Client: My target is subunit F of the A1AO H+ ATPase from Thermoplasmatales, possibly just one domain of it.

The target sequence is MNNICVIGERELITGFKLIGIGDAFEFKDKNDVLRIFNAKKYKYIFLSQSTERYFNENELNILKSSIDPLVIFVPMPGISEEESVFELAKRILGIDIGD

My starting minibinder is MSEREKKKKLLYRLALTAKRLAEENGERSIVALEALIEILRKMSKKEGDPEFVKKLEIVIEIFEKAIEELKAEREERRKKQ

Modelled complex:
């Protein structure tokens, strides 16, 4: 999957590599993200939510409005948001899982 | 932590991504979800563990449902304008 990269913390990177995304970079510095973004090498950049705090408002607007590359922010899991993939499927699929 | 557990945690975060995209319903939300589905479908074709394939298919269904909901919500907004 050469059109896709992921940038974030080690746990996220490890997960993406396990599912076959080889261009996975541990976040060290926002300038690395901006360099990758501006190189236009990837169509899709998955960027951990944990990195948002390091960007200023203008930089976030650029990342969030871009169409090519498309930047997709991956949320951090929350404590009260722990409801399983099953609970999400139950609400969205209209519950033929009522078993 | 095993590789299976790491994969499950990632899938959960991808489901959260889909949920957030659906709640935001921004201009790029449908395209982003389609990209996620494409990744998961390619992964499912190569995965050898049938239980993991089953999990991938559930997440794909969640993403597909989110797209349908986004389209329905946009149509409702158009009717109200």
């Amino acid at each position: 999957m050469n059109n896709i990269c992921v940038i974030g913390e080690r746990e996220l990177i490890t997960g993406f590599k396990l599912i076959g995304i080889g261009d996975a970079f541990e976040f060290k510095d926002k300038n690395d993200v901006l360099r990758i973004f501006n190189a236009k090498k990837y169509k899709y950049i998955f960027l951990s939510q944990s990195t948002e705090r390091y960007f200023n408002e203008n930089e976030l607007n650029i990342l969030k409005s871009s169409i090519d590359p498309l930047v997709i922010f991956v949320p951090m899991p929350g404590i009260s948001e722990e409801e399983s993939v099953f609970e999400l499927a139950k609400r969205i699929l209209g519950i033929d899982i009522g078993d | 932590m095993s590789e299976r557990e790491k994969k499950k945690k990632l899938l959960y975060r991808l489901a959260l991504t889909a949920k957030r995209l659906a709640e935001e319903n921004g201009e790029r939300s449908i395209v982003a979800l389609e990209a996620l589905i494409e990744i998961l479908r390619k992964m499912s074709k190569k995965e050898g563990d049938p239980e993991f394939v089953k999990k991938l298919e559930i997440v794909i269904e969640i993403f597909e449902k989110a797209i349908e909901e986004l389209k329905a919500e946009r149509e409702e907004r158009r009717k109200k304008q």

What is the site like?

Consultant: It is largely hydrophobic. It takes in target strand residues such as F46 and I72, a loop around P75, and helical stretches around F16 and L88. The binder meets it with three helices. All the structures and outcomes here are computed, with nothing measured in an assay.

Client: Does the K9→L mutant bind less or more avidly than the starting design, our parent sequence?

Consultant: About equally avidly, by prediction, so K9 stays. In the binder's first helix, the lysine only grazes target E11, while leucine rests against target P77. That trade of charge for nonpolar contact brings no evident benefit.

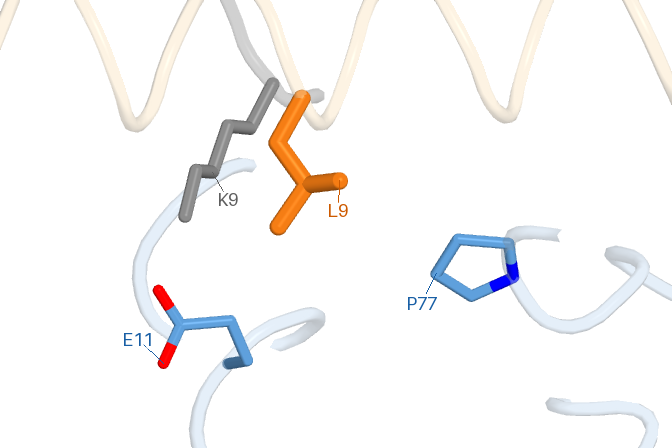
K9→L is shown with target E11 and P77, with the old side chain gray, the new one orange and target residues blue. In every panel, a dashed line is a polar contact in that particular model; the text goes by what most predictions agree on, which may be fewer bonds.

Client: How would K42→V change engagement with the target?

Consultant: It strengthens predicted engagement, and this mutant becomes the parent sequence. In the second helix, lysine lies against target M1, whereas valine just brushes target I19. Binder L11, Y12 and K19 gain contacts with target V85, L88 and I92, but they also do so with K9→L, so the contacts leave the gain unexplained. A small, uncharged residue may simply suit this nonpolar edge.

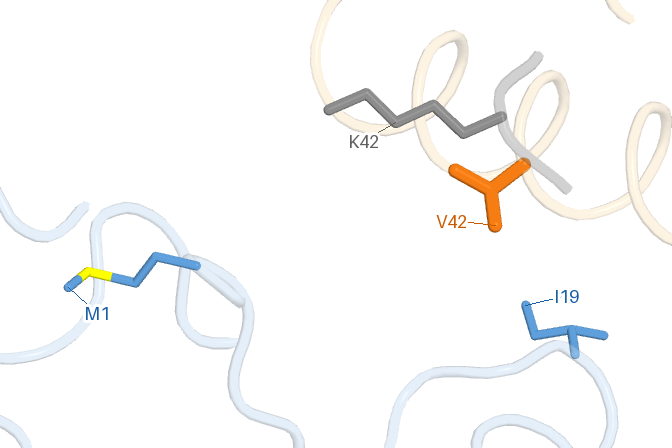
K42→V is shown with target M1 and I19.

Client: Does I39→L enhance binding?

Consultant: No, predicted binding is essentially unaltered, and I39 stays. This second-helix isoleucine sits against target F46, and leucine also reaches target F16, I19 and I21. Either hydrophobic shape seems adequate, and touching more residues need not mean a better fit.

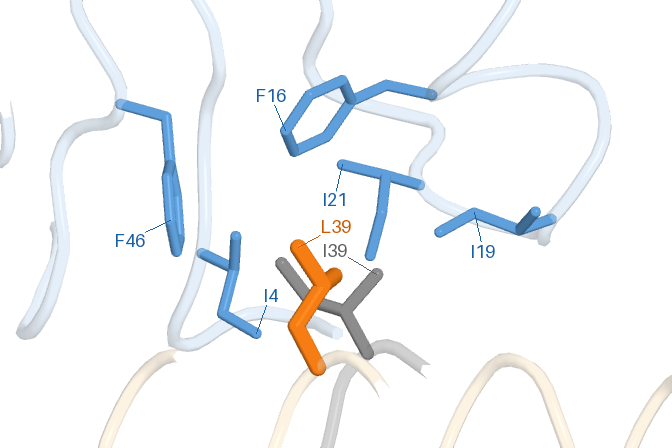
I39→L is shown with target I4, F16, I19, I21 and F46.

Client: Which direction does affinity move with K19→R?

Consultant: The predicted affinity stays about where it is, so we keep K19. This first-helix lysine leans on target I92, while arginine only skims target L88 and I92. The swap preserves the positive charge, and these nonpolar neighbors offer arginine no side-chain hydrogen bond.

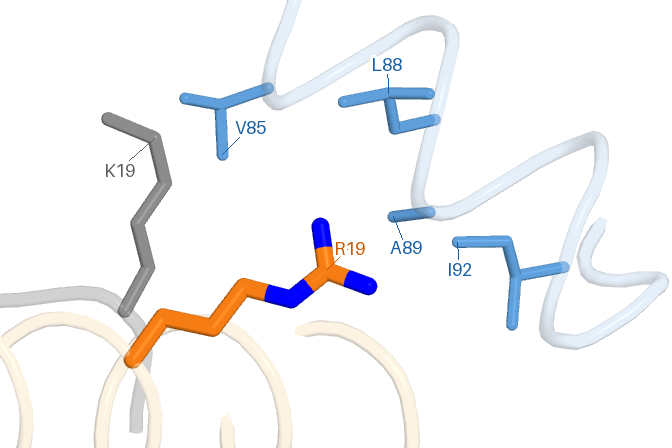
K19→R is shown with target V85, L88, A89 and I92.

Client: Suppose I claim the R13→E mutant is a better binder than the parent sequence. Do you agree?

Consultant: I disagree; it is predicted to bind far worse, so R13 remains. From the first helix, arginine forms a salt bridge with target E9, hydrogen-bonds to the backbone of target P75, and nestles against target L12, V74, M76 and P77. Glutamate is shorter, cannot donate that hydrogen bond and would probably repel E9. The mutant has no reliable modelled placement, however, so its own contacts are unknown.

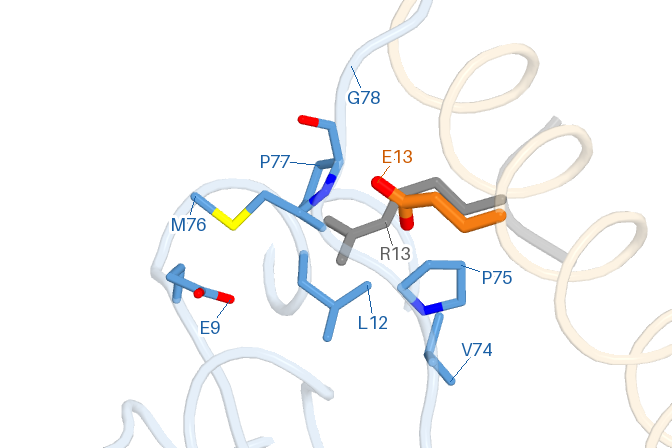
R13→E is shown with target E9, L12, V74, P75, M76, P77 and G78.

Client: Does the A15→I mutant hold the target more tightly?

Consultant: Seemingly yes, according to the prediction, and it becomes the parent sequence, keeping V42. Alanine, in the first helix, meets only target L88. Isoleucine spans target V85, L88 and A89, and binder Y12 regains contact with V85. The larger side chain plausibly fills space along this hydrophobic target helix that alanine leaves empty.

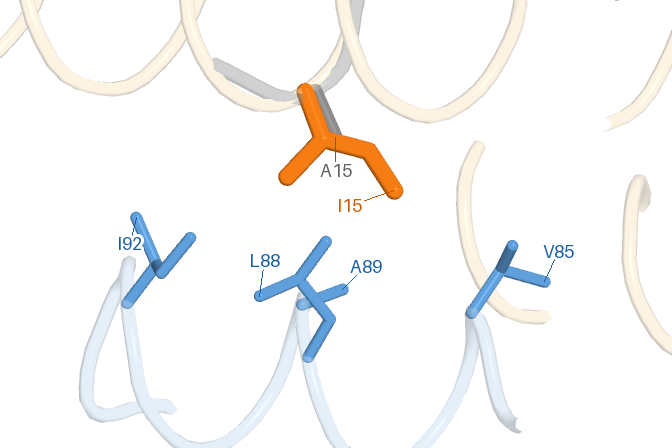
A15→I is shown with target V85, L88, A89 and I92.

Client: Does the L11→I mutant bind less or more avidly than this parent sequence?

Consultant: About equally avidly in the model, so L11 stays. This first-helix side chain exchanges target V85 for target L93, and binder K8 gains a hydrogen bond to that L93's backbone. One hydrophobic contact appears to substitute for another.

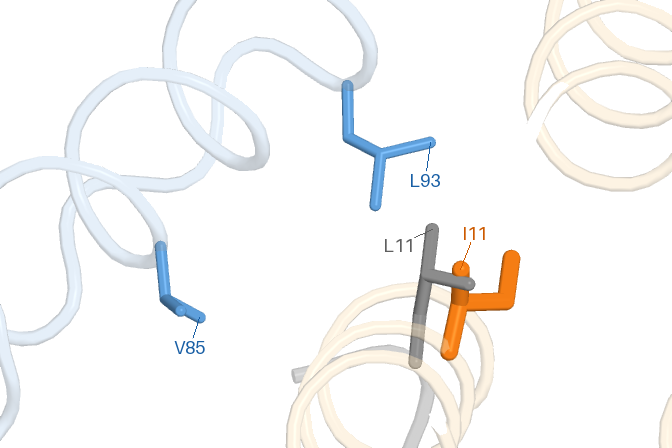
L11→I is shown with target V85 and L93.

Client: How would K6→R change engagement?

Consultant: It leaves modelled engagement much the same, and we keep K6. Early in the first helix, both lysine and arginine lie across target T14 and L18. Their similar hydrocarbon stems probably do the same job.

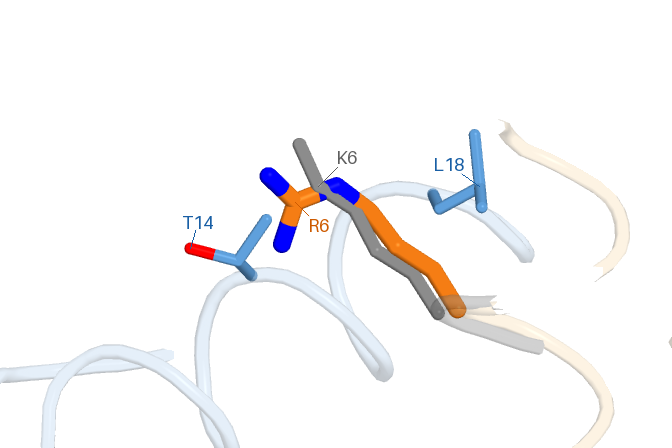
K6→R is shown with target T14 and L18.

Client: Does K6→Q enhance binding?

Consultant: No, computed binding hardly changes, so K6 stays again. Glutamine keeps the contact with target L18 but gives up target T14. Together with the arginine mutant, this suggests that neither the charge nor the T14 contact is essential.

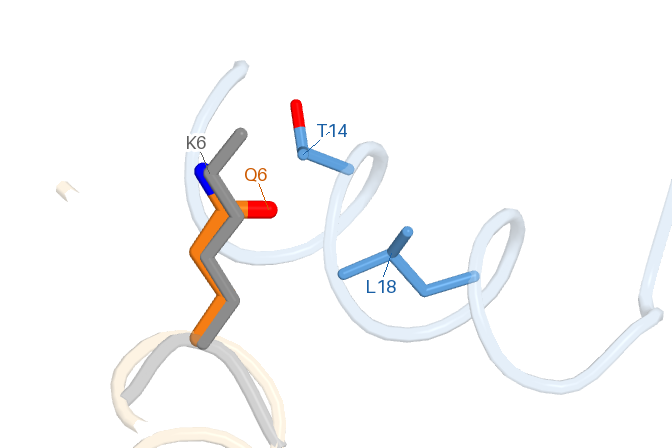
K6→Q is shown with target T14 and L18.

Client: Which way does affinity move with L14→F?

Consultant: Nowhere appreciable in the prediction, and L14 stays. This first-helix leucine scarcely reaches target F16, while phenylalanine settles against target F16 and I19. Binder I15 loses target V85, which might offset the added contact.

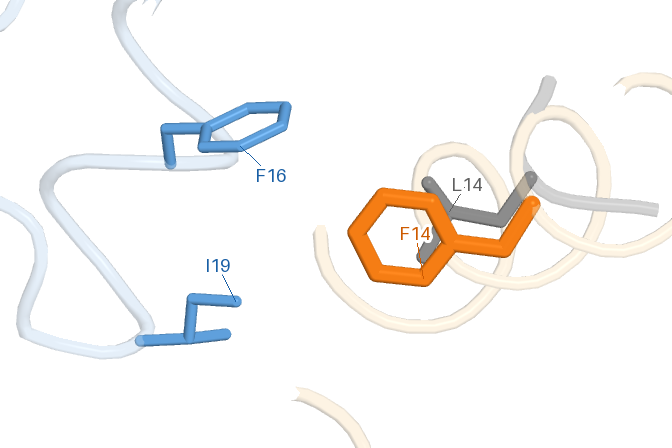
L14→F is shown with target F16 and I19.

Client: Say I claim that I62→V makes a better binder. Agree or disagree?

Consultant: I disagree; it is predicted to be about equal, and I62 stays. From the third helix, isoleucine touches target A89 and L93, whereas the shorter valine makes no lasting contact with the target. These contacts therefore seem to contribute little.

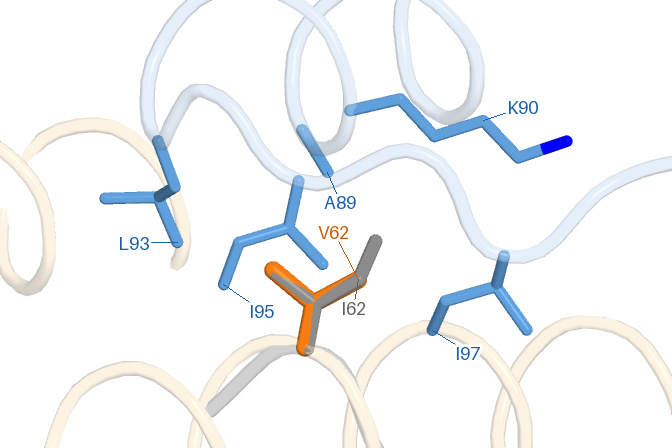
I62→V is shown with target A89, K90, L93, I95 and I97.

Client: Does the V31→T mutant hold on more tightly?

Consultant: Seemingly not; its predicted grip stays similar, so we keep V31. Both residues rest on target L70 from the second helix. Threonine has nearly valine's shape, and its hydroxyl is apparently tolerated here.

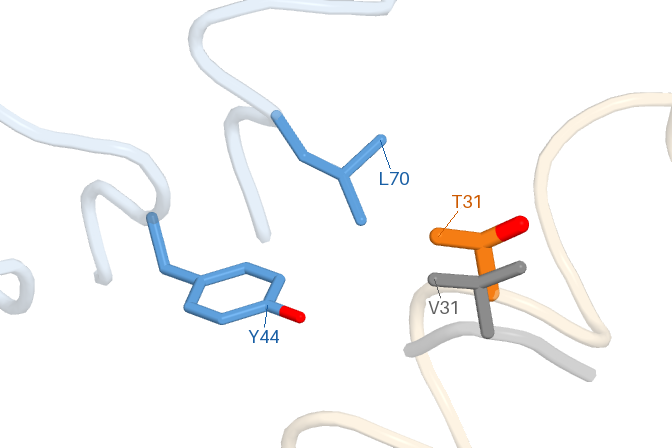
V31→T is shown with target Y44 and L70.

Client: Does the L14→V mutant bind less or more avidly than the parent sequence?

Consultant: Less avidly, by prediction, so L14 remains. Leucine's light touch on target F16 disappears with valine, and binder R13 loses a hydrogen bond to target S48. Since phenylalanine is tolerated, this position may need some bulk. Valine also favors helices less, which could unsettle neighboring R13.

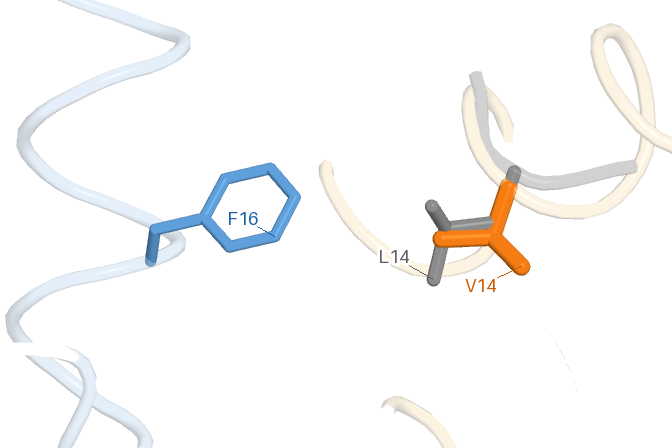
L14→V is shown with target F16.

Client: How would L10→F change engagement?

Consultant: It leaves predicted engagement roughly unchanged, and L10 stays. Both residues cover target G15, F16 and I19 from the first helix, and glycine's lack of a side chain may leave room for the ring. Binder R13 loses its bond to target S48 here too, so that loss alone is unlikely to explain L14→V.

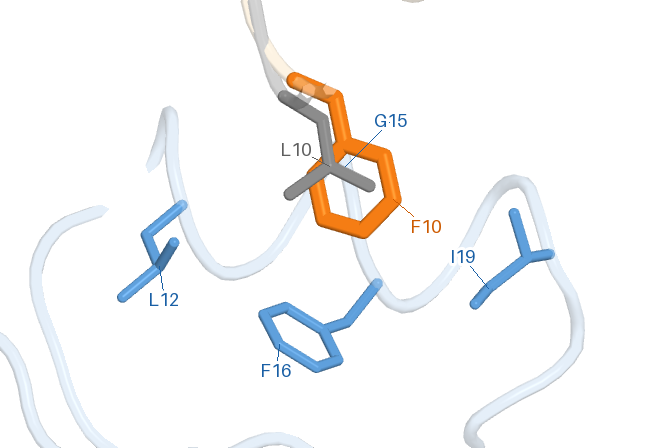
L10→F is shown with target L12, G15, F16 and I19.

Client: Does L36→S enhance binding?

Consultant: No, it reduces predicted binding, so we keep L36. In the second helix, leucine presses against target F46, which serine hardly reaches. A small polar side chain probably leaves that aromatic surface poorly covered.

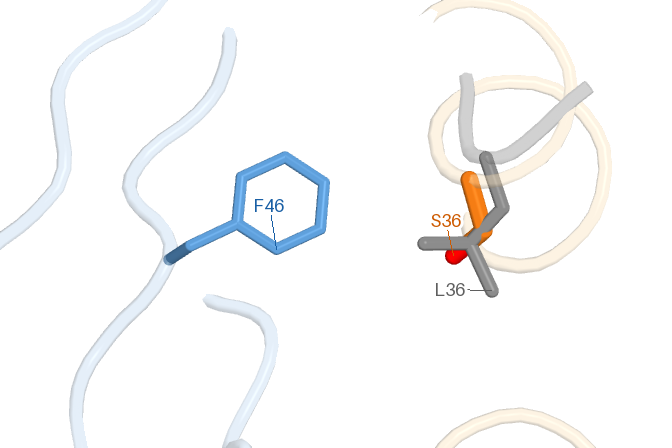
L36→S is shown with target F46.

Client: Which direction does affinity move with L36→F?

Consultant: Sharply downward in the prediction, and L36 stays. Phenylalanine still touches target F46, but the binder's first helix loses contacts: K6 with target T14, Y12 with target V85, and the salt bridge that K9 makes with target E11 in this parent sequence. I infer that the ring is too bulky and shifts the binder. With serine also faring poorly, this spot seems to need a hydrophobic residue of about leucine's size.

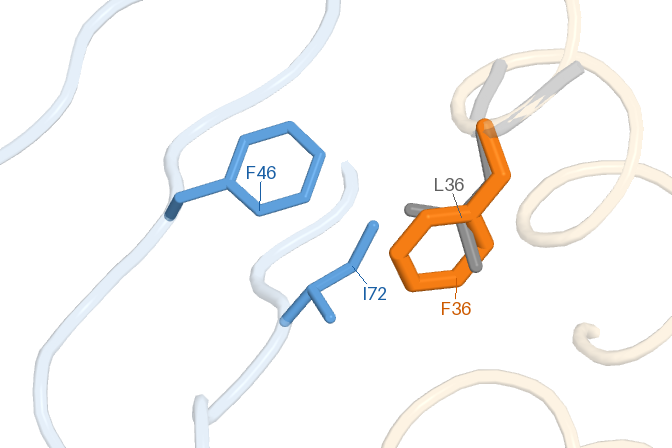
L36→F is shown with target F46 and I72.

Client: Suppose I claim that A35→I makes a better binder. Do you agree?

Consultant: I disagree; the prediction is about equal, so A35 stays. This second-helix alanine touches target Y44, and isoleucine adds target F46. There seems to be room for it, but binder L36 and I39 already cover F46, perhaps leaving little to gain.

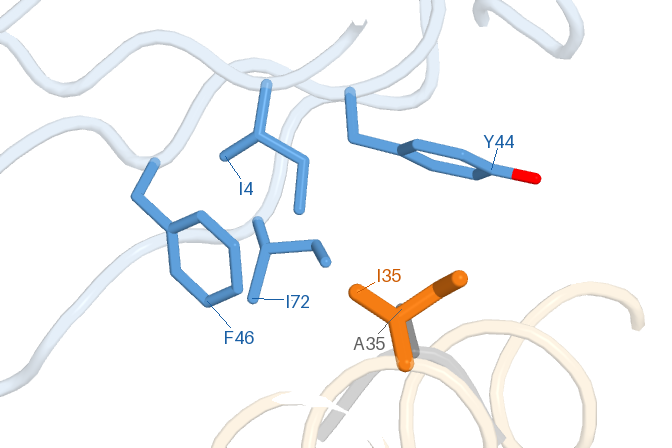
A35→I is shown with target I4, Y44, F46 and I72.

Client: Which design comes out best overall?

Consultant: The one carrying K42→V and A15→I. It is predicted to bind better than the starting design, with a confidently modelled interface, in which binder V42 now rests against target M1.

Its sequence is MSEREKKKKLLYRLILTAKRLAEENGERSIVALEALIEILRVMSKKEGDPEFVKKLEIVIEIFEKAIEELKAEREERRKKQ

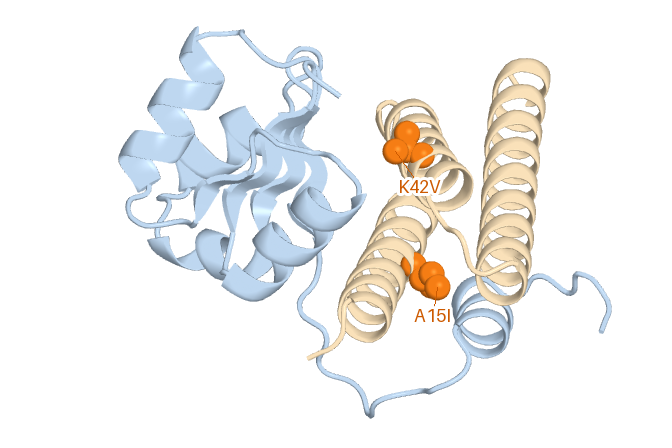
The whole final complex is shown with the target pale blue, the binder pale orange and the side chains that differ from the start as orange spheres.

Client: So what does this target want from a binder?

Consultant: The predictions favor arginine at binder position 13, paired with target E9 and bonded to the P75 backbone, and leucine at 36 against target F46. They favor a sizable hydrophobic residue such as isoleucine at 15, along target V85, L88 and A89, and valine over lysine at 42. Position 14 does best with leucine or phenylalanine. Binder R28 hydrogen-bonds to the backbone of target K64, S66 and V71, though no swap tests its importance.

Binder positions 10, 11 and 39 accept the hydrophobic alternatives tried, and 6, 9, 19, 31, 35 and 62 also tolerate their swaps. The predictions argue against glutamate at 13, valine at 14, and either a small polar residue or an aromatic ring at 36. Extra contact alone often brings no predicted gain, so match each side chain's size and chemistry to the patch it faces.